How can an antibody cover exposed leucines and prolines while accommodating the charged side chains around them? That is the problem posed by this site on an antibiotic biosynthesis monooxygenase from Leptolyngbyales.

Target sequence: MTDFNDCLNHRIAQVAIGEFHAGTFAEAKRLYDEAVSTYGEGFKEAYLLQEQGTDKGISVILWDSEDSMKANVNDAYKSILKKLLPLFVSPPSLRTYEVVSEVRASEAEESQAEASKV

Starting antibody Fv: VH: QVQLQQSGPRLVRPSQTLSLTCAISGDSVSNVFYVWSWIRQSPSRGLEWLGRTFIGRRIINDYAVSVKSRITVNPDTSRNQFTLQLNSVTPEDTALYYCARAAVLPWDDDDEKLFYWGQGTLVTVSS VL: QSALTQPASVSGSPGQSITISCTGTSSDVEDLNSVNWYQQHPDKAPKVLLYEVSKRPSGVSSRFSGSKSGNTASLTISGLQAEDQADYHCSSELNPTEIVFGGGTKLTVL

Modelled complex:
């Protein structure tokens, strides 16, 4: 898996924080999913979080590098973003972070379970 | 390729309203990728961000606390411009006024797409 | 009210490295993750030099670098050149909707 080869690389997290106009979160989610679907090389995973009972959202998108993140800003992505940005009650904030710790539990648990069967 | 052309009176009397216009070419004031800002500069206070306008689903304006009671920023899509009105001016409002375009998100690292400043208009407030 | 504090002036000789500080003076600006730097030559509008603390726009020389530690952001200019003589301003978000500037720093190249 390429994930093991990435242990020495600094992954990038792109974090957006915003609030949508009342009644528009479902449309915002649809457009978010559509925008993420345009991503190619260097994209790893994306999460859209909603504070329950509100229209406040947080997006976390993981990338191999800042260069790969920038390379995925193309015309297809921009055309979807043009529809998404007006749904915010105010321009969203966006910040880029270096991932300095990543812990995954499932592969260790799966390997242990397989060993106990034999 | 974007150009910001500033206009307005350069002398305003105390207690009157300072009004400036920023005309946009090569872009649209309704472009959802940008916010449109007013910033002023004086020797005593340096640079001061005054406020911004953004046209999304509706017009969104944000103002600096220090001028919030006196300021209005208005976009005008039909003339492709945005204006500054600052009420009840005093000599302390004498400054070089800039309009500017700022990216909502840093999606392009070209310096003019990140932040683009007009050339400024010196406004003097005196009797 | 909170503010960003910069030294009024800094000087250096060609080839030296110099650092300009930008310090938040209240809890409202203690998190300097949104700091921008602007270069302004006489009679010119400012131009963005760095954004998000340390990121350089395309076309900005790698001699300009940025960092932060605690409530202080720093602009470092290495290999100082005559054309670096200018005013330098920092800015930060005070609140998601408001921007504050430092008082500015005049750099003199000796």
């Amino acid at each position: 898996m390429t994930d093991f080869n990435d242990c020495l690389n600094h992954r990038i997290a792109q974090v957006a924080i915003g609030e949508f106009h009342a009644g528009t979160f479902a449309e915002a989610k649809r457009l978010y999913d559509e925008a993420v679907s345009t991503y190619g090389e260097g994209f790893k995973e994306a999460y859209l979080l909603q504070e329950q009972g509100t229209d406040k959202g947080i997006s976390v998108i993981l990338w191999d590098s800042e260069d790969s993140m920038k390379a995925n800003v193309n015309d297809a992505y921009k055309s979807i973003l043009k529809k998404l940005l007006p749904l915010f009650v105010s321009p969203p904030s966006l910040r880029t972070y270096e991932v300095v710790s990543e812990v995954r539990a499932s592969e260790a648990e799966e390997s242990q379970a397989e060993a106990s069967k034999v | 390729q974007v150009q910001l052309q500033q206009s307005g009176p350069r002398l305003v009397r105390p207690s009157q309203t300072l009004s400036l216009t920023c005309a946009i070419s090569g872009d649209s004031v309704s472009n959802v990728f940008y916010v449109w800002s007013w910033i002023r500069q004086s020797p005593s206070r340096g640079l001061e961000w005054l406020g911004r306008t953004f046209i999304g689903r509706r017009i969104i304006n944000d103002y600096a606390v220090s001028v919030k009671s006196r300021i209005t920023v208005n976009p005008d899509t039909s003339r492709n411009q945005f204006t500054l009105q600052l009420n009840s001016v005093t000599p302390e409002d004498t400054a070089l006024y800039y309009c500017a375009r700022a990216a909502v998100l840093p999606w392009d690292d070209d310096d003019e797409k990140l932040f683009y400043w007009g050339q400024g208009t010196l406004v003097t407030v005196s009797s | 009210q909170s503010a960003l504090t910069q030294p009024a002036s800094v000087s250096g000789s060609p080839g030296q490295s110099i650092t300009i500080s930008c310090t938040g003076t209240s809890s409202d600006v203690e998190d300097l993750n949104s700091v921008n730097w602007y270069q302004q030559h006489p009679d010119k509008a400012p131009k963005v030099l760095l954004y998000e603390v340390s990121k350089r726009p395309s076309g900005v020389s790698s001699r300009f670098s940025g960092s932060k530690s605690g409530n202080t952001a720093s602009l470092t200019i290495s290999g100082l050149q005559a054309e670096d003589q200018a005013d330098y301003h920092c800015s930060s978000e005070l609140n998601p909707t408001e921007i504050v500037f430092g008082g500015g720093t005049k750099l003199t190249v000796l």

Binder residues are marked HC (heavy chain) or LC (light chain), and numbering runs sequentially along each chain shown. Nothing here is measured: structures and binding effects alike are computational predictions. Each candidate makes one swap in the template, the best design so far.

## LC Ser34 to Tyr

Is LC serine 34 to tyrosine helpful, harmful or neutral for affinity? It is predicted to be neutral, so the template stays.

In CDR-L1, serine only grazes target Arg95. Tyrosine rests against target Leu94 and Arg95 and hydrogen-bonds to the Leu94 backbone, but the salt bridge from LC Glu93 to Arg95 disappears. Gain and loss may cancel.

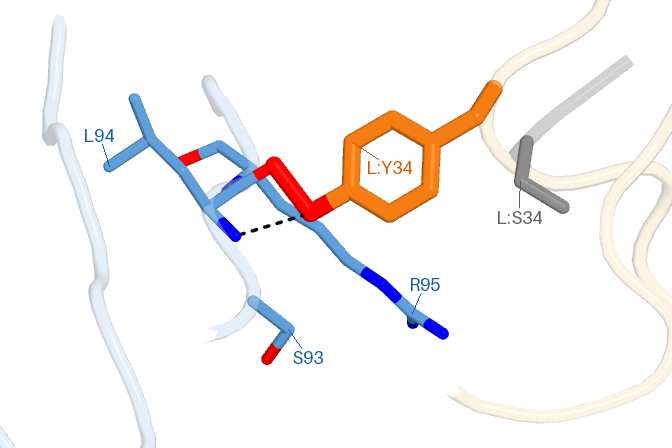
LC serine 34 (gray) to tyrosine (orange), with target Ser93, Leu94 and Arg95 in blue. Only one of the repeated predictions is pictured each time, with dashes for its possible hydrogen bonds; the discussion ignores those that don't recur across predictions.

## LC Thr97 to Ser

Does LC threonine 97 to serine affect binding? It doesn't appear to in the predictions, and threonine stays.

Removing a methyl group ends this CDR-L3 residue's faint contact with target Ser90, which probably contributes little. Elsewhere, HC Arg57 gains a salt bridge to target Glu27 and contact with Leu87, without net benefit.

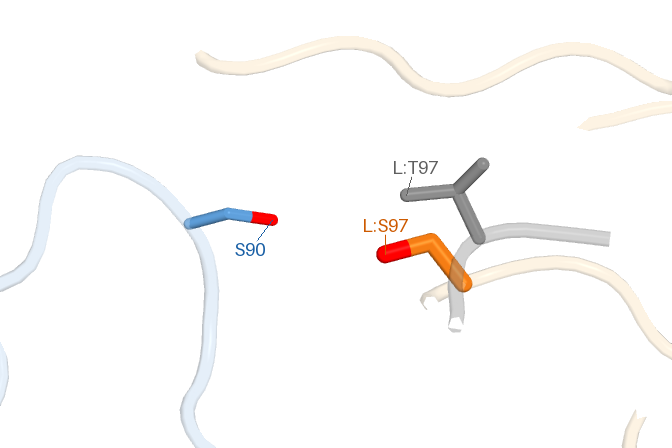
LC threonine 97 to serine, beside target Ser90.

## HC Phe54 to Tyr

Does HC phenylalanine 54 to tyrosine sacrifice binding strength? No, predicted strength improves greatly, and this candidate becomes the template.

Either ring at this CDR-H2 position lies against target Pro91, and aromatic rings are good partners for proline. The added hydroxyl may adjust that pairing or suit nearby water, but the unchanged contact does not explain the gain.

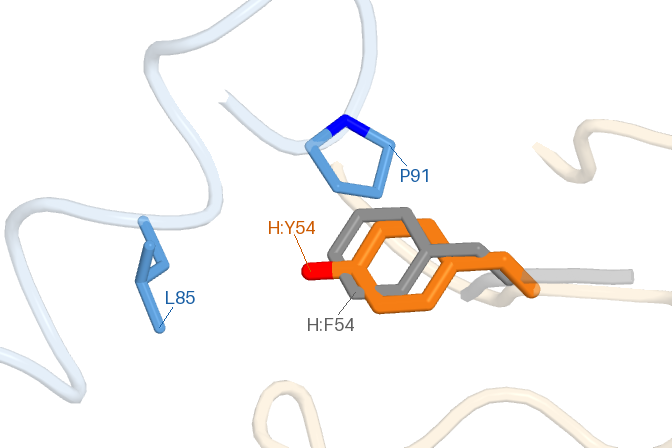
HC phenylalanine 54 to tyrosine, with target Leu85 and Pro91.

## HC Val104 to Ile

Does HC valine 104 to isoleucine raise affinity, lower it or leave it alone? Computed affinity is about the same, so valine stays.

Isoleucine keeps this CDR-H3 position's contact with target Pro91 and also reaches Leu85, while HC Trp107 picks up target Tyr77 and Leu81. The extra carbon seems to fit, but more contact need not mean a better design.

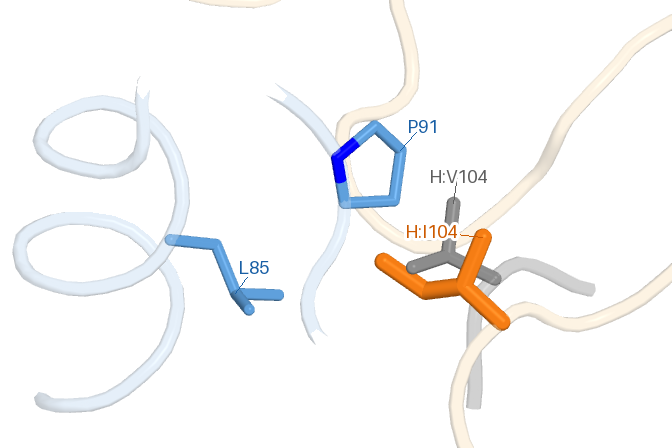
HC valine 104 to isoleucine, with target Leu85 and Pro91.

## HC Tyr54 to Ile

Does HC tyrosine 54 to isoleucine alter binding? It seems to: predicted binding weakens sharply, and tyrosine is kept.

Isoleucine still touches target Pro91, but HC Ile60 loses target Ser90. A branched aliphatic group is probably a poor substitute for a broad, flat ring.

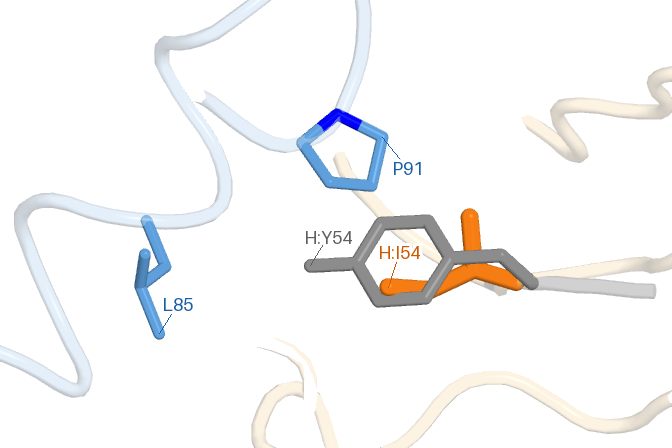
HC tyrosine 54 to isoleucine, with target Leu85 and Pro91.

## HC Val35 to Asp

Does HC valine 35 to aspartate cost binding strength? No, modelled strength improves, and the swap enters the template.

This CDR-H1 valine touches target Pro91 in the starting design, but has no stable target contact in the template being edited. Neither does aspartate. HC Leu105 does gain contact with target Leu85, so the benefit may be indirect, perhaps through loop positioning.

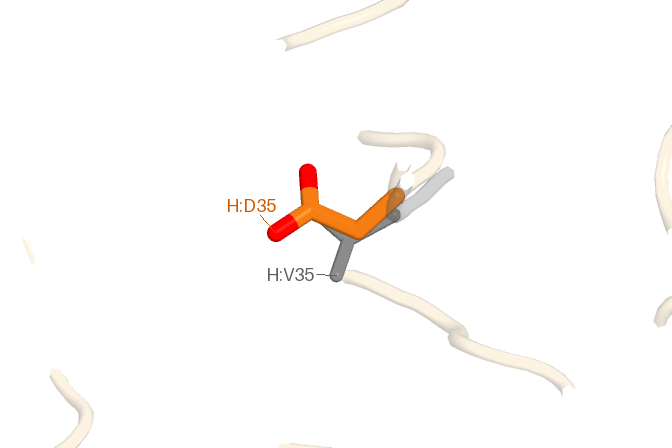
HC valine 35 to aspartate, with no target residue near enough to draw.

## HC Val32 to Phe

How should we class HC valine 32 to phenylalanine? It is predicted to reduce affinity greatly, so the template stands.

From CDR-H1, valine nestles against Lys82 and Leu85 on a target helix. Phenylalanine keeps Leu85 but trades Lys82 for Pro86, suggesting that the ring is too bulky to sit where valine does.

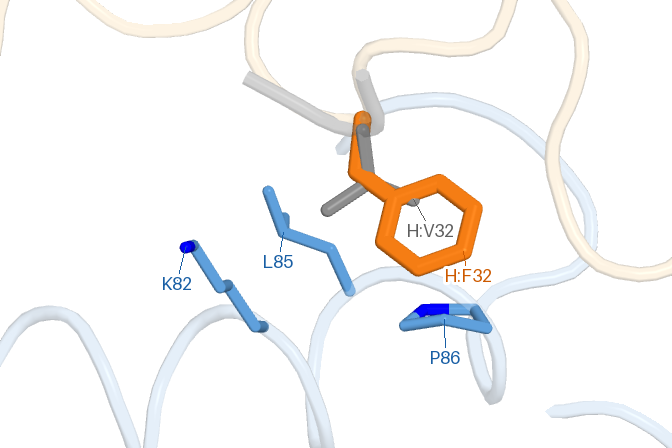
HC valine 32 to phenylalanine, with target Lys82, Leu85 and Pro86.

## HC Trp107 to Leu

Does HC tryptophan 107 to leucine make a difference? It seems to: predicted binding improves, and leucine is carried forward.

Tryptophan in CDR-H3 spans target Val73, Lys78 and Leu81, whereas leucine meets only Leu81. The contacts alone do not explain the gain, though the smaller side chain may settle against the helix more easily.

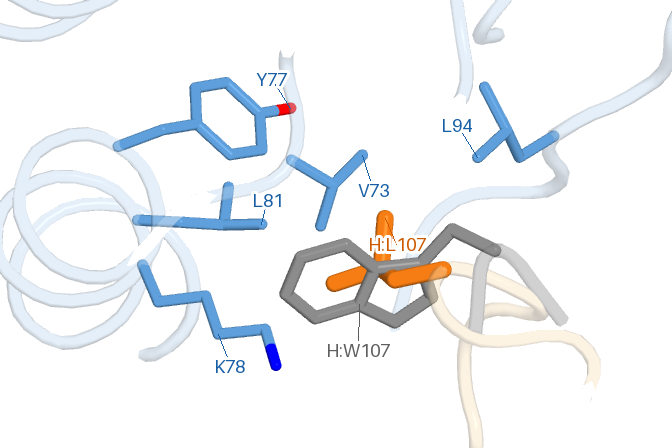
HC tryptophan 107 to leucine, with target Val73, Tyr77, Lys78, Leu81 and Leu94.

## HC Asp109 to Trp

Is strength sacrificed by HC aspartate 109 to tryptophan? No, predicted strength is preserved, but without a gain aspartate stays.

This CDR-H3 position exchanges a salt bridge to target Lys70 for packing against Lys78. HC Asp108 now touches target Lys70, HC Leu107 shifts from target Leu81 to Val73, and LC Asn33 loses target Arg95. The new packing may roughly repay the losses.

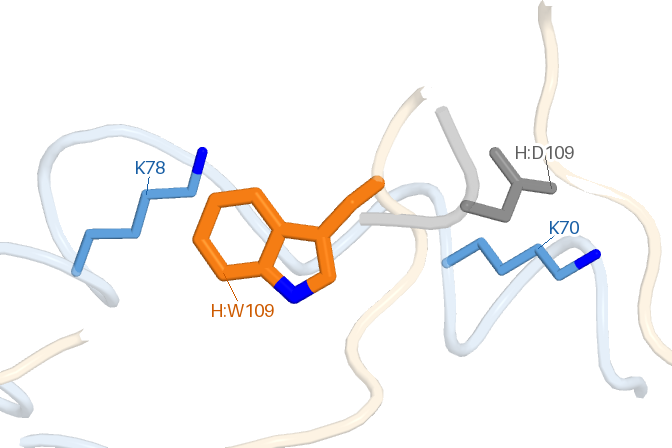
HC aspartate 109 to tryptophan, with target Lys70 and Lys78.

## HC Tyr54 to Arg

Is HC tyrosine 54 to arginine a gain, a loss or neither? It is a large loss in computed affinity, and the template is unchanged.

Arginine still reaches target Pro91, but HC Ile60 parts from target Ser90, and LC Lys55 loses its hydrogen bond to target Thr96. A flexible, charged chain likely supports the proline less well than a rigid ring.

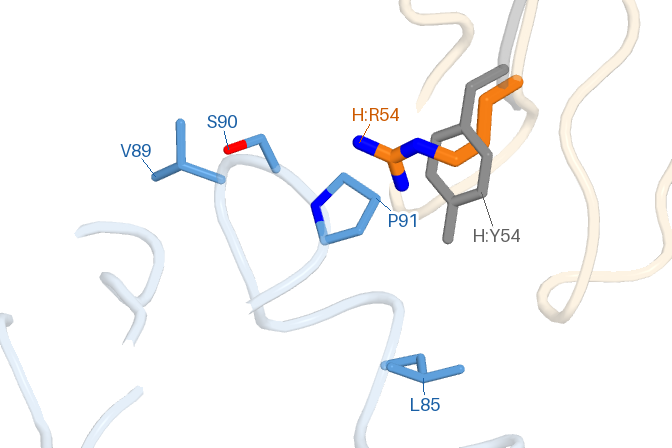
HC tyrosine 54 to arginine, with target Leu85, Val89, Ser90 and Pro91.

## HC Val104 to Leu

Does HC valine 104 to leucine affect binding? It appears to: modelled binding is far weaker, so valine remains.

Both touch target Pro91, so the contacts offer no explanation. Valine and the tolerated isoleucine branch at the beta carbon, next to the backbone, while leucine branches one carbon farther out. That shape may matter more here than hydrophobicity.

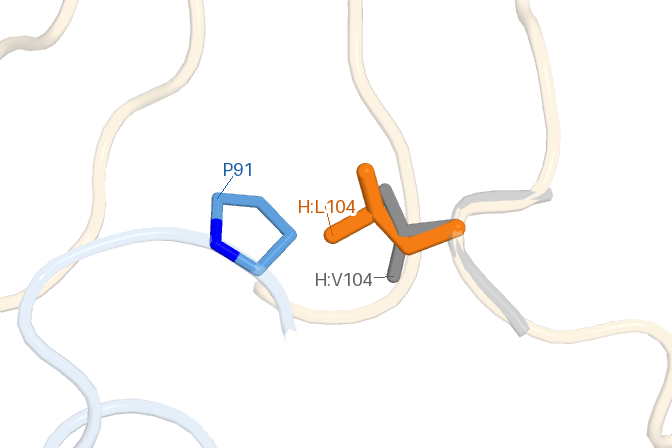
HC valine 104 to leucine, beside target Pro91.

## HC Tyr54 to Phe

Does HC tyrosine 54 to phenylalanine give up binding strength? Yes, predicted strength falls steeply, and tyrosine stays.

Contact with target Pro91 again survives. This reversal supports the hydroxyl's importance even with HC Asp35 and HC Leu107 present, although its role remains unexplained.

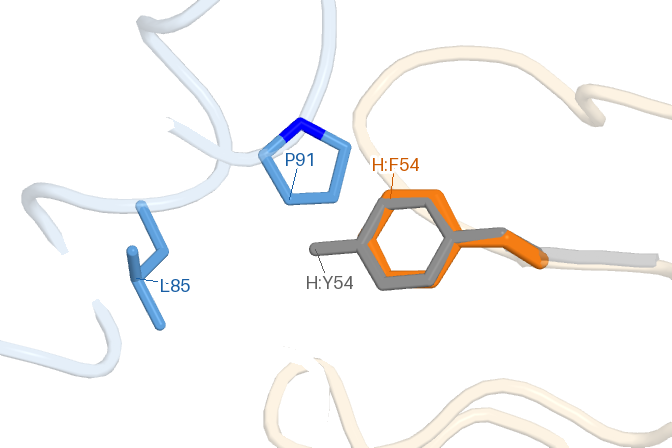
HC tyrosine 54 to phenylalanine, with target Leu85 and Pro91.

## HC Leu107 to Ile

Does HC leucine 107 to isoleucine enhance, reduce or preserve affinity? It reduces predicted affinity and is not kept.

Packing against target Leu81 gives way to a backbone hydrogen bond with target Lys78. LC Asn33 also loses target Arg95, and LC Lys55 its bond to target Thr96. Since these side chains are isomers, branching is a likelier cause than size.

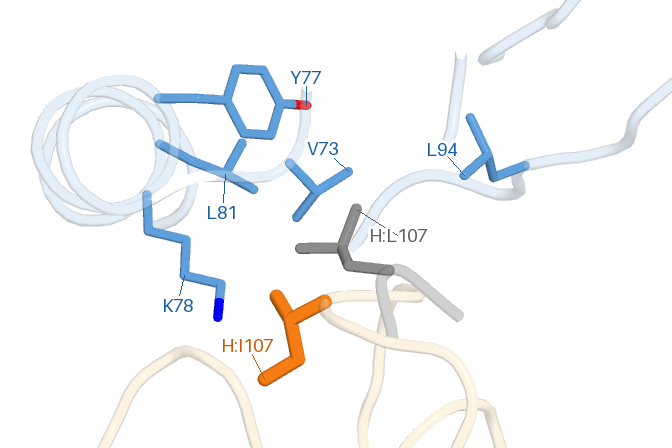
HC leucine 107 to isoleucine, with target Val73, Tyr77, Lys78, Leu81 and Leu94.

## HC Phe33 to Leu

Does HC phenylalanine 33 to leucine change binding? It seems to: computed binding weakens, so phenylalanine stays.

The CDR-H1 ring covers target Lys78, Leu81, Lys82 and Leu85, while leucine reaches only Leu81 and Lys82. HC Leu105 replaces HC Leu107 against target Leu81, and LC Asn33 loses target Arg95. The broader ring probably suits this helix, where the lysines' hydrocarbon stems can extend the nonpolar surface.

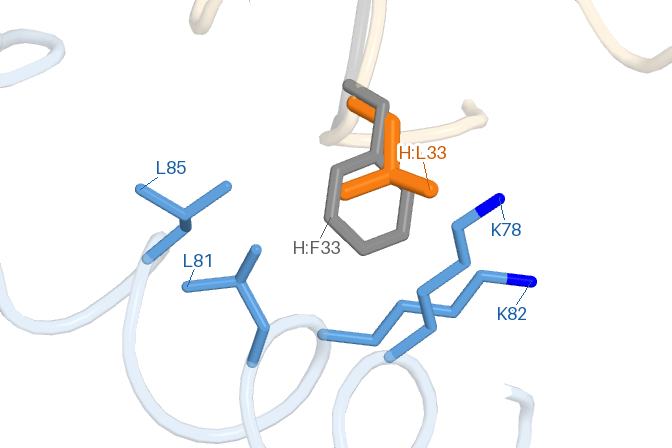
HC phenylalanine 33 to leucine, with target Lys78, Leu81, Lys82 and Leu85.

## LC Asn33 to Gln

Does LC asparagine 33 to glutamine sacrifice strength? No, predicted strength is about the same, and the template stands.

Asparagine in CDR-L1 leans on target Arg95, whereas the longer glutamine hydrogen-bonds to it. HC Leu107 meanwhile loses target Leu81, which may offset any benefit.

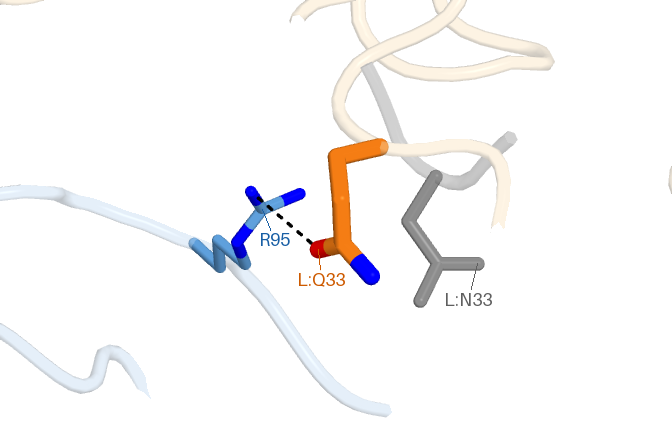
LC asparagine 33 to glutamine, beside target Arg95.

## What the predictions favor

The best design combines HC phenylalanine 54 to tyrosine, HC valine 35 to aspartate and HC tryptophan 107 to leucine. It is predicted to bind far better than the start, with a confidently modelled interface.

Its sequence: VH: QVQLQQSGPRLVRPSQTLSLTCAISGDSVSNVFYDWSWIRQSPSRGLEWLGRTYIGRRIINDYAVSVKSRITVNPDTSRNQFTLQLNSVTPEDTALYYCARAAVLPLDDDDEKLFYWGQGTLVTVSS VL: QSALTQPASVSGSPGQSITISCTGTSSDVEDLNSVNWYQQHPDKAPKVLLYEVSKRPSGVSSRFSGSKSGNTASLTISGLQAEDQADYHCSSELNPTEIVFGGGTKLTVL

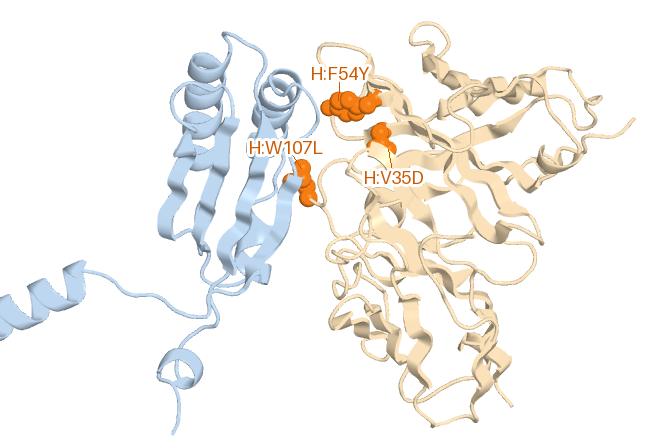
The final complex, with the target pale blue, the binder pale orange and side chains that differ from the start as orange spheres.

The predictions favor closely fitted nonpolar packing in two areas. Against the target helix from Lys78 to Leu85, they prefer compact HC Val32, aromatic HC Phe33 and medium-sized HC Leu107. At target Pro91, they prefer HC Tyr54, hydroxyl included, and a beta-branched valine or isoleucine at HC position 104. HC Leu105 and HC Pro106, neither varied here, extend the packing to target Leu94, and HC Asp35 appears to help indirectly.

Around this core, HC Asp109 pairs with target Lys70, LC Asn33 meets target Arg95 and LC Lys55 hydrogen-bonds to target Thr96. The swaps tried in the LC and at HC position 109 are tolerated but bring no predicted gain.

The predictions argue against a bulky ring at HC position 32, losing the ring at HC 33, replacing HC Tyr54, and placing leucine at HC 104 or isoleucine at HC 107. On this surface, they favor a well-matched shape over simply adding contacts.